Mutating a minibinder against 7,8-dihydroneopterin aldolase

The target is 7,8-dihydroneopterin aldolase, a folate biosynthesis enzyme, from Ostreococcus tauri: MSSCNSANKRGFFVVASATRRLRAMSARVPLRGIRALTRSLSSASASTSKPSPSDVIVMRDMEFFARHGALEPERALGQKFLVNVEIACDLRRVGVSDNLRDTIDYAQAWGIVREIVERGTTRTTIEAVAHETATTLLQTFDGAASVRVGIDKPHVAIEGGLRSLGVRIFRDRGDAGDGTVRRDA

The starting design is a 68-residue minibinder: MSKEEKKKPIKGLMRFISNSFKDQSEFLADKFENGGDLDYALTKEDIEEFIKDLKLRIEYYEEIIKEM

Predicted starting complex, target first:
């Protein structure tokens, strides 16, 4: 009884409704304010001695219309980008406590992704967009041990077996802490 | 731009214009149908941007005609 009606009709609109709710929450929280709030919560420090957690927070199939690209028509007209994010963090404490303070603020994380991909600086490469997304998430959330970001252009211009053309990157605290990765001479 | 660069992307340009229009149109429709939240509802600015981009798409087609 409780889910039958919502399952069928919501099968189509539930995805859109969930996306709508997440976008609404994200749109109302400015990036600067978000960092200030999370800094207070994250003063407990980064535990750097442990292996990366197996648990992940998943933000899947986020769609944005944006103008990233090297080609002039991409920058002028725009296209859809599909974004996937996994944030590795230890979810054991929140699993027991059921306390929002013991997990990453999902609405804030959504807002960061949207701001960078949809509203942020137009980039020549999706690699740069993914890098900024990953490092910003790591810098914002002390509980995040690592982040995986995938960005795809679902409508590739190339015929054949390509479903989409994109990148998948991985960043951990070593990558985000310096801002630079040049450690050789 | 060289003639080779412009001729070479004509096929790719047409497909990109079509896909870009489809993508943007779908985002507008989604906002209208599913954007009941105040932060995600369809706005005048969304429509104005779409109209501006339609005009730009027309300019791309006009450029293609000139090069045919």

The site includes a helical stretch of the target around Pro73 and Leu77, strands carrying Phe65 and Lys80, and loop residues such as Arg67 and His155. The binder lays its first helix across this surface, while its second helix meets Arg67 and the Pro73 to Leu77 stretch. Nothing here comes from an assay, as every structure and every effect on binding is a model's prediction. Each candidate adds mutations to the working design, the best one so far, and is compared with it.

The opening candidate is p.Pro9Ala, and there is reason to expect that it strengthens binding. Neither proline nor alanine makes steady contact with the target from this spot in the first helix, but the pose shifts and the binder's Tyr60 gains a hydrogen bond to the target's Glu72. Alanine suits a helix better than proline does, so the benefit may be indirect. This becomes the working design.

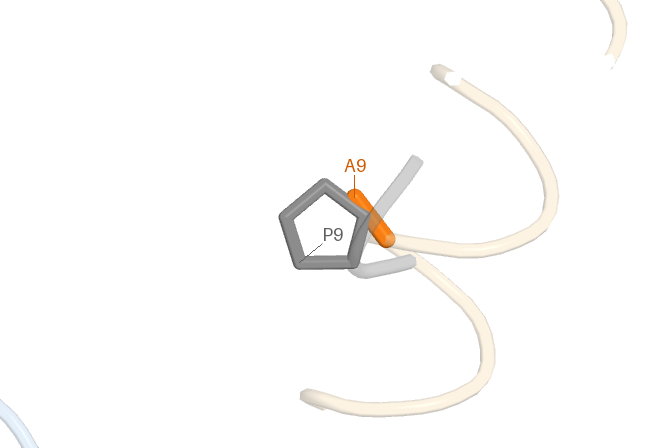
The binder's p.Pro9Ala, with the old side chain in gray and the new in orange; target residues, blue in these close-ups, are too distant to appear here. Throughout, dashed lines are the polar contacts of just the one model drawn; the description keeps to bonds found in a majority of the models.

For p.Ser20Ala with p.Glu33Arg, the computed result is much weaker binding. The binder's Ser20, in the first helix, hydrogen bonds to the target's backbone at Leu77 and Gly78. Alanine lacks the hydroxyl and only grazes that patch. Position 33 has no steady contact before or after, so the lost hydrogen bonding is the likelier cause.

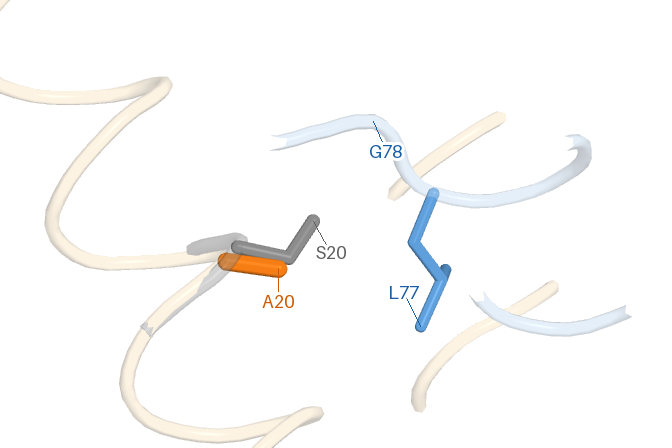
The binder's p.Ser20Ala beside the target's Leu77 and Gly78.

With p.Gln24Arg and p.Leu38Glu, predicted affinity stays about level with the working design. Arginine rests against the target's Phe65 as glutamine did, although it brings a positive charge near the target's Arg67. Binder position 38, in the loop between the helices, has no steady contact either way. Neither mutation is kept.

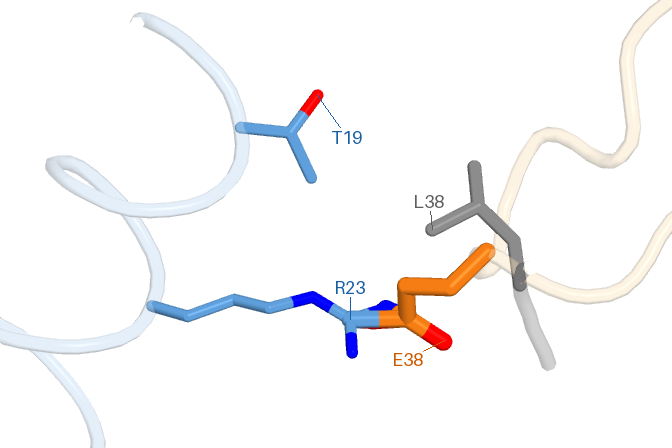
The binder's p.Leu38Glu with the target's Thr19 and Arg23.

With p.Gln24Val alone, modelled affinity drops. Valine still meets the target's Phe65, so the contacts do not explain the loss. Glutamine and arginine are both long, flexible and comfortable in a helix, and a short, branched side chain may fit less well.

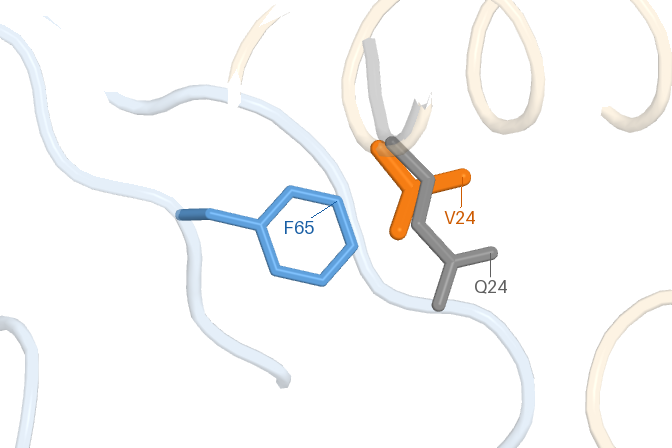
The binder's p.Gln24Val next to the target's Phe65.

Following p.Phe16Arg and p.Ser20Glu, the target is predicted to be bound far less well, and no reliable pose emerges. In the working design, the binder's Phe16, in the first helix, nestles against the target's Pro73, Glu74, Leu77 and Gln79. The pair replaces both that ring and the backbone-bonding serine with charged side chains, and either change could be responsible.

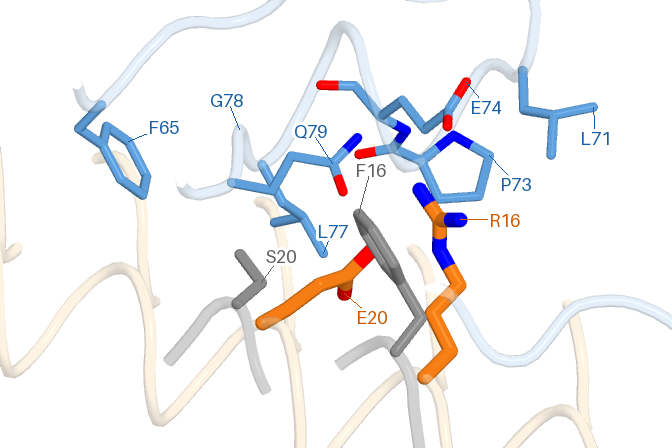
The binder's p.Phe16Arg and p.Ser20Glu, laid onto the earlier pose near the target's Phe65, Pro73, Leu77 and Gly78.

There is reason to expect that p.Phe16Tyr with p.Asp23Asn weakens binding. Tyrosine keeps the phenylalanine's contacts, reaches the target's Ala157 and hydrogen bonds to the backbone of Gly78. Farther along the helix, Asp23 lies against the target's Phe65 and Lys80 and hydrogen bonds to both the Lys80 backbone and His155. Asparagine gives up the His155 bond and the negative charge, which may outweigh anything tyrosine adds.

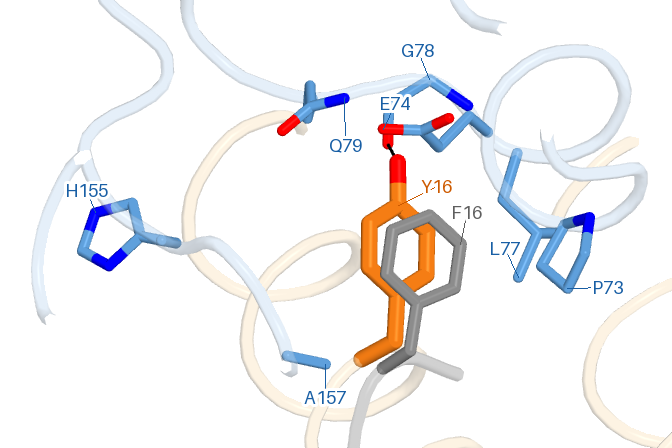
The binder's p.Phe16Tyr among the target's Pro73, Leu77, Gly78, Gln79 and Ala157.

The computed outcome for p.Ser20Pro is far weaker binding, with no dependable pose. Proline cannot replace the serine's hydrogen bonds to the target's backbone, and it tends to distort a helix. Here a change at position 20 is enough by itself to cause a large predicted loss.

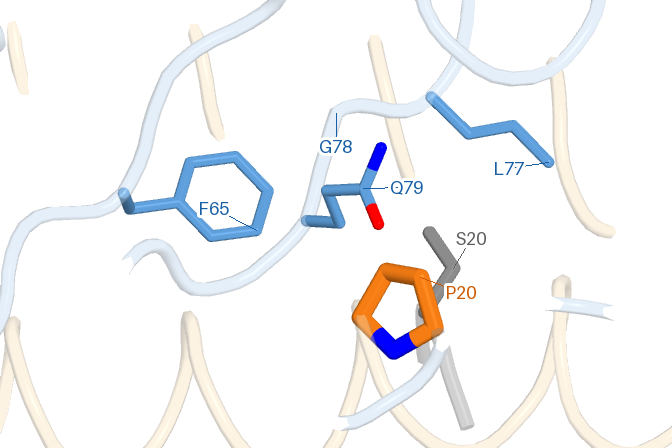
The binder's p.Ser20Pro with the target's Phe65, Leu77, Gly78 and Gln79.

The affinity of the p.Ala29Glu and p.Leu38Ser variant is predicted to rise above the working design's. Position 29, in the first helix, has no steady contact with either side chain. In the shifted pose, the loop's new serine meets the target's Arg20, and the binder's Asp30 meets the target's Phe12. Those contacts may help, as may a more polar binder surface, but neither mutation can take sole credit. Both join the working design.

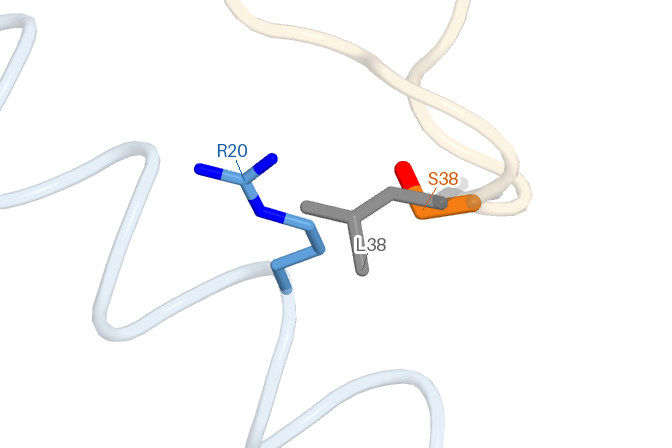
The binder's p.Leu38Ser beside the target's Arg20.

With p.Lys8Glu and p.Gly12Asn, modelled affinity stays about where it is. Early in the first helix, Lys8 had no steady partner and Gly12 only brushed the target's Ala157. Both replacements touch the target's Glu159, which in the glutamate's case brings like charges together, and the binder's Asp30 leaves the target's Phe12. Gains and losses may cancel, and the pair is set aside.

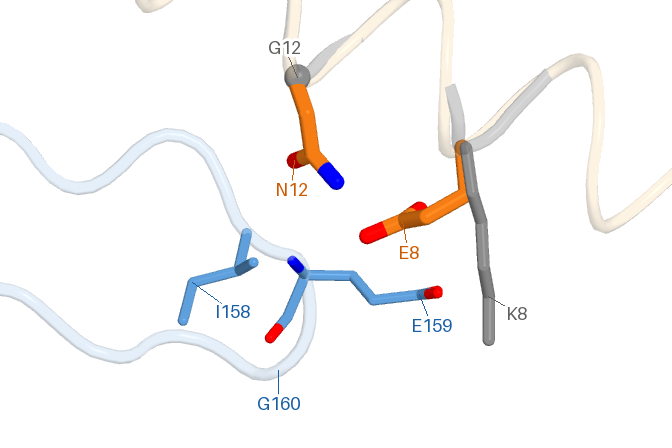
The binder's p.Lys8Glu and p.Gly12Asn near the target's Ile158, Glu159 and Gly160.

Following p.Asp23Trp, the target is expected to be bound less well. Tryptophan spreads over the target's Phe65, Gln79, Lys80, Pro154 and His155, but makes neither of the aspartate's hydrogen bonds. The binder's Asp30 contact also goes. Broader coverage seems a poor substitute for well-placed polar bonds.

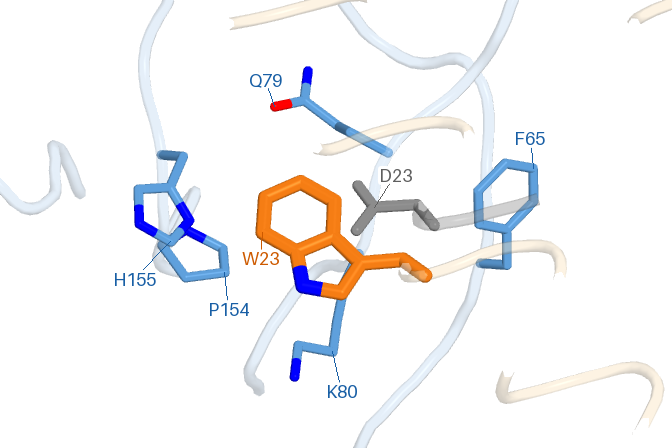
The binder's p.Asp23Trp among the target's Phe65, Gln79, Lys80, Pro154 and His155.

There is reason to expect that p.Asp23Tyr makes binding much weaker. Tyrosine does hydrogen bond to the target's His155, but the bond to the Lys80 backbone is lost, along with the binder's Asp30 contact. Asparagine kept the opposite half of this arrangement, so the site appears to prefer a compact acid that makes both bonds. The contacts leave unclear why tyrosine fares worse than tryptophan.

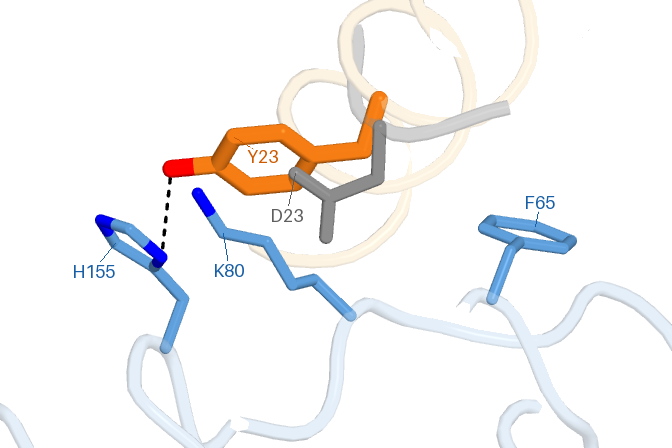
The binder's p.Asp23Tyr with the target's Phe65, Lys80 and His155.

For p.Asn19Asp with p.Asp30Glu, both in the first helix, computed binding is essentially unaltered. Aspartate sits against the target's His155 as the similarly shaped asparagine did. Glutamate at position 30 trades the target's Phe12 for a faint touch on its Asn8. The working design stays as it is.

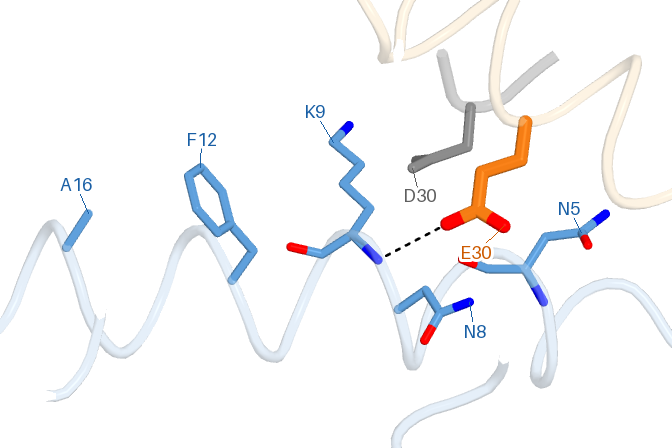
The binder's p.Asp30Glu near the target's Asn8, Lys9 and Phe12.

The predicted affinity of the p.Phe16Ser and p.Phe27Tyr variant sinks below the working design's. Serine hardly reaches the patch that Phe16 covered. Phe27, in the first helix, lay across the target's Phe12, Glu63, Phe64, Phe65 and Lys80; tyrosine keeps Phe64 and Phe65 and hydrogen bonds to Glu118. The binder's Lys31 gains a salt bridge to Glu118, while its Arg57 and Tyr60 lose touch with the target's Leu77 and Pro73, respectively. The new polar bonds apparently cannot make up for the lost packing.

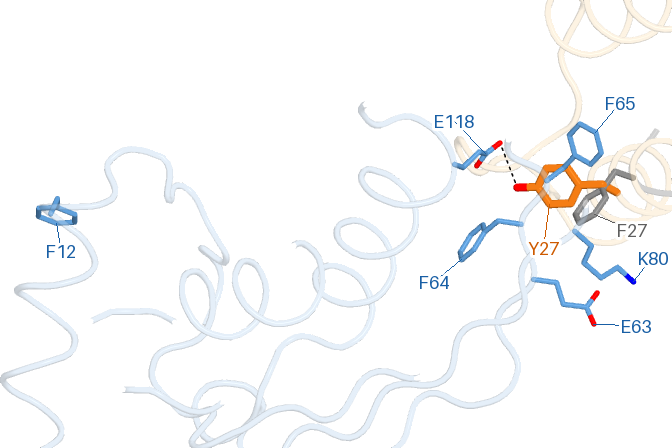
The binder's p.Phe27Tyr with the target's Phe64, Phe65, Lys80 and Glu118.

With p.Arg57Val, in the second helix, affinity is expected to stay about the same. Valine leans on the target's Leu77 as arginine did, suggesting that this contact needs carbon rather than charge. Elsewhere, the binder's Asp39 gains a salt bridge to the target's Arg114 and its Asp30 contact lapses. The mutation is not carried forward.

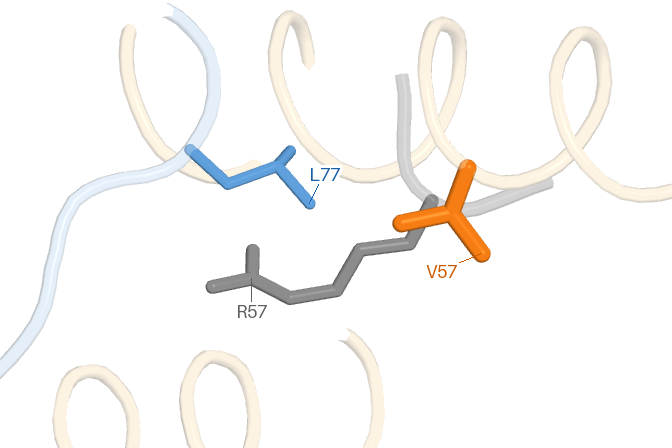
The binder's p.Arg57Val against the target's Leu77.

Following p.Phe16Arg and p.Phe27Trp, the target is predicted to be bound far less well. Of the target residues that Phe16 covered, arginine keeps only Pro73. Tryptophan holds on to Phe65 and hydrogen bonds to Glu118, but gives up the rest of Phe27's footprint. The binder's Tyr60 also loses its bond to the target's Glu72, and the Asp30 contact goes. Both phenylalanines seem well matched to their patches, though their shares of the loss cannot be separated.

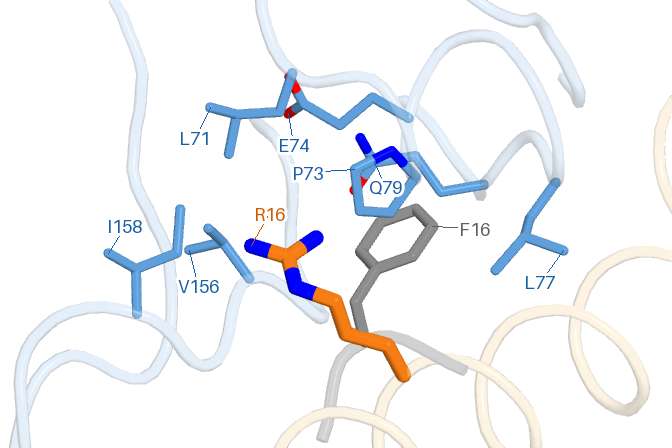
The binder's p.Phe16Arg near the target's Pro73, Glu74, Leu77 and Gln79.

There is reason to expect that p.Gly12Asn with p.Glu49Gln strengthens binding. Asparagine just brushes the target's Ala157 and Glu159. In the second helix, Glu49's salt bridge to the target's Arg67 gives way to a glancing contact from glutamine, and the binder's Asp30 again leaves the target's Phe12. The contacts do not explain the gain, although replacing a flexible glycine could steady the first helix. Both mutations enter the working design.

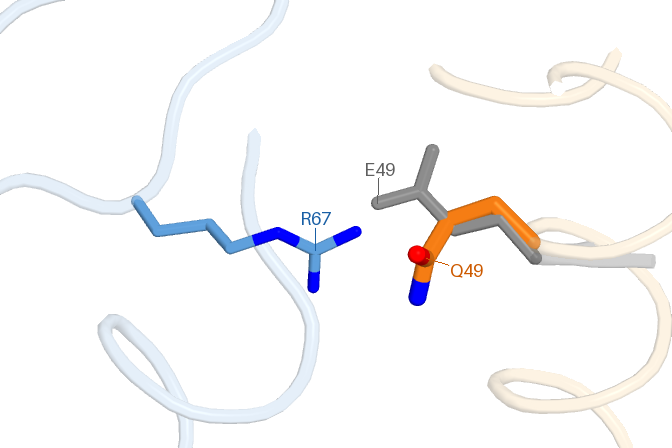
The binder's p.Glu49Gln beside the target's Arg67.

For p.Ile17Leu with p.Ser20Tyr, computed binding is far weaker, and no trustworthy pose is found. The binder's Ile17 only skimmed the target's Leu77, and leucine is a mild change. The likelier cause is tyrosine, whose hydroxyl sits at the end of a bulky ring, probably too far out to stand in for the serine's.

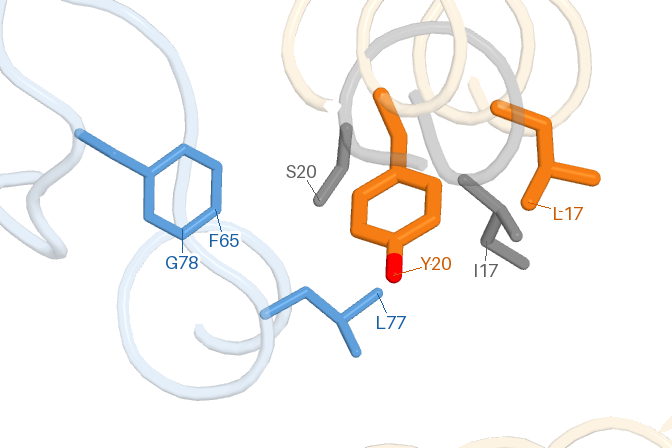
The binder's p.Ile17Leu and p.Ser20Tyr, laid onto the earlier pose by the target's Phe65, Leu77 and Gly78.

The p.Asp23Val and p.Phe27Leu variant's predicted affinity falls below the working design's. Valine still touches the target's Phe65 and Lys80 but has no side-chain group for hydrogen bonding. Leucine leaves the strand surface that Phe27 covered and meets the target's Phe12 instead. Either loss could account for the result.

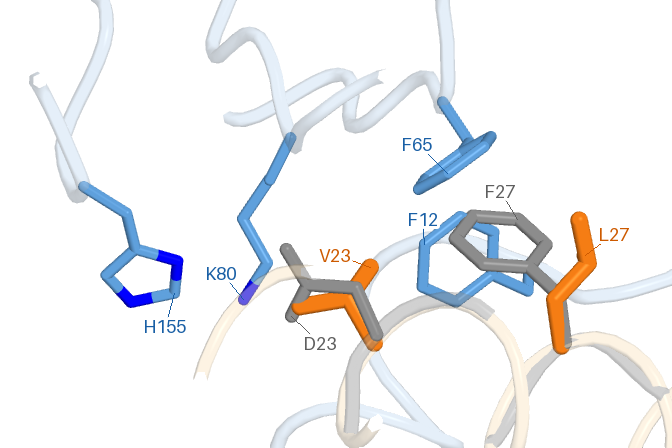
The binder's p.Asp23Val and p.Phe27Leu with the target's Phe12, Phe65, Lys80 and His155.

The best design overall carries p.Pro9Ala, p.Gly12Asn, p.Ala29Glu, p.Leu38Ser and p.Glu49Gln. It has a confidently modelled interface and is predicted to bind far better than the starting design: MSKEEKKKAIKNLMRFISNSFKDQSEFLEDKFENGGDSDYALTKEDIEQFIKDLKLRIEYYEEIIKEM

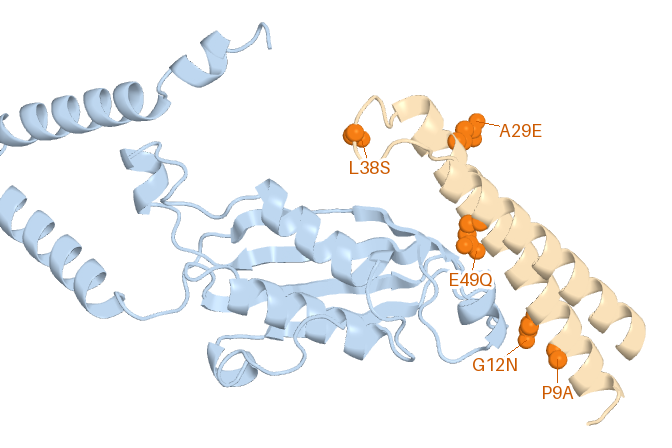
The final complex, with the target in pale blue, the binder in pale orange and side chains that differ from the start as orange spheres.

The predictions favor a binder that preserves the central face of its first helix. Position 20 wants a small hydroxyl to bond with the target's backbone at Leu77 and Gly78, and every candidate that replaces this serine suffers a large predicted loss. Position 23 wants aspartate, linking the target's Lys80 backbone and His155. Phenylalanine is favored at 16, over the target's Pro73 and Leu77, and at 27, over Phe65 and its strand, although both were only ever changed alongside other mutations. Position 24 seems to prefer a long side chain against Phe65.

Around that core, the binder's Leu56, Arg57 and Tyr60 add packing on the target's Leu77, with valine tolerated at 57. The final model also has salt bridges from the binder's Lys8, Asp39 and Asp53 to the target's Glu159, Arg114 and Arg67, respectively. The predicted gains come from the margins, where the retained mutations remove a helix proline and glycine and adjust the binder's surface. The changes to avoid are bulk or lost hydrogen bonds at 20 and 23, a short branched residue at 24, and giving up the packing at 16 and 27 for a new polar contact.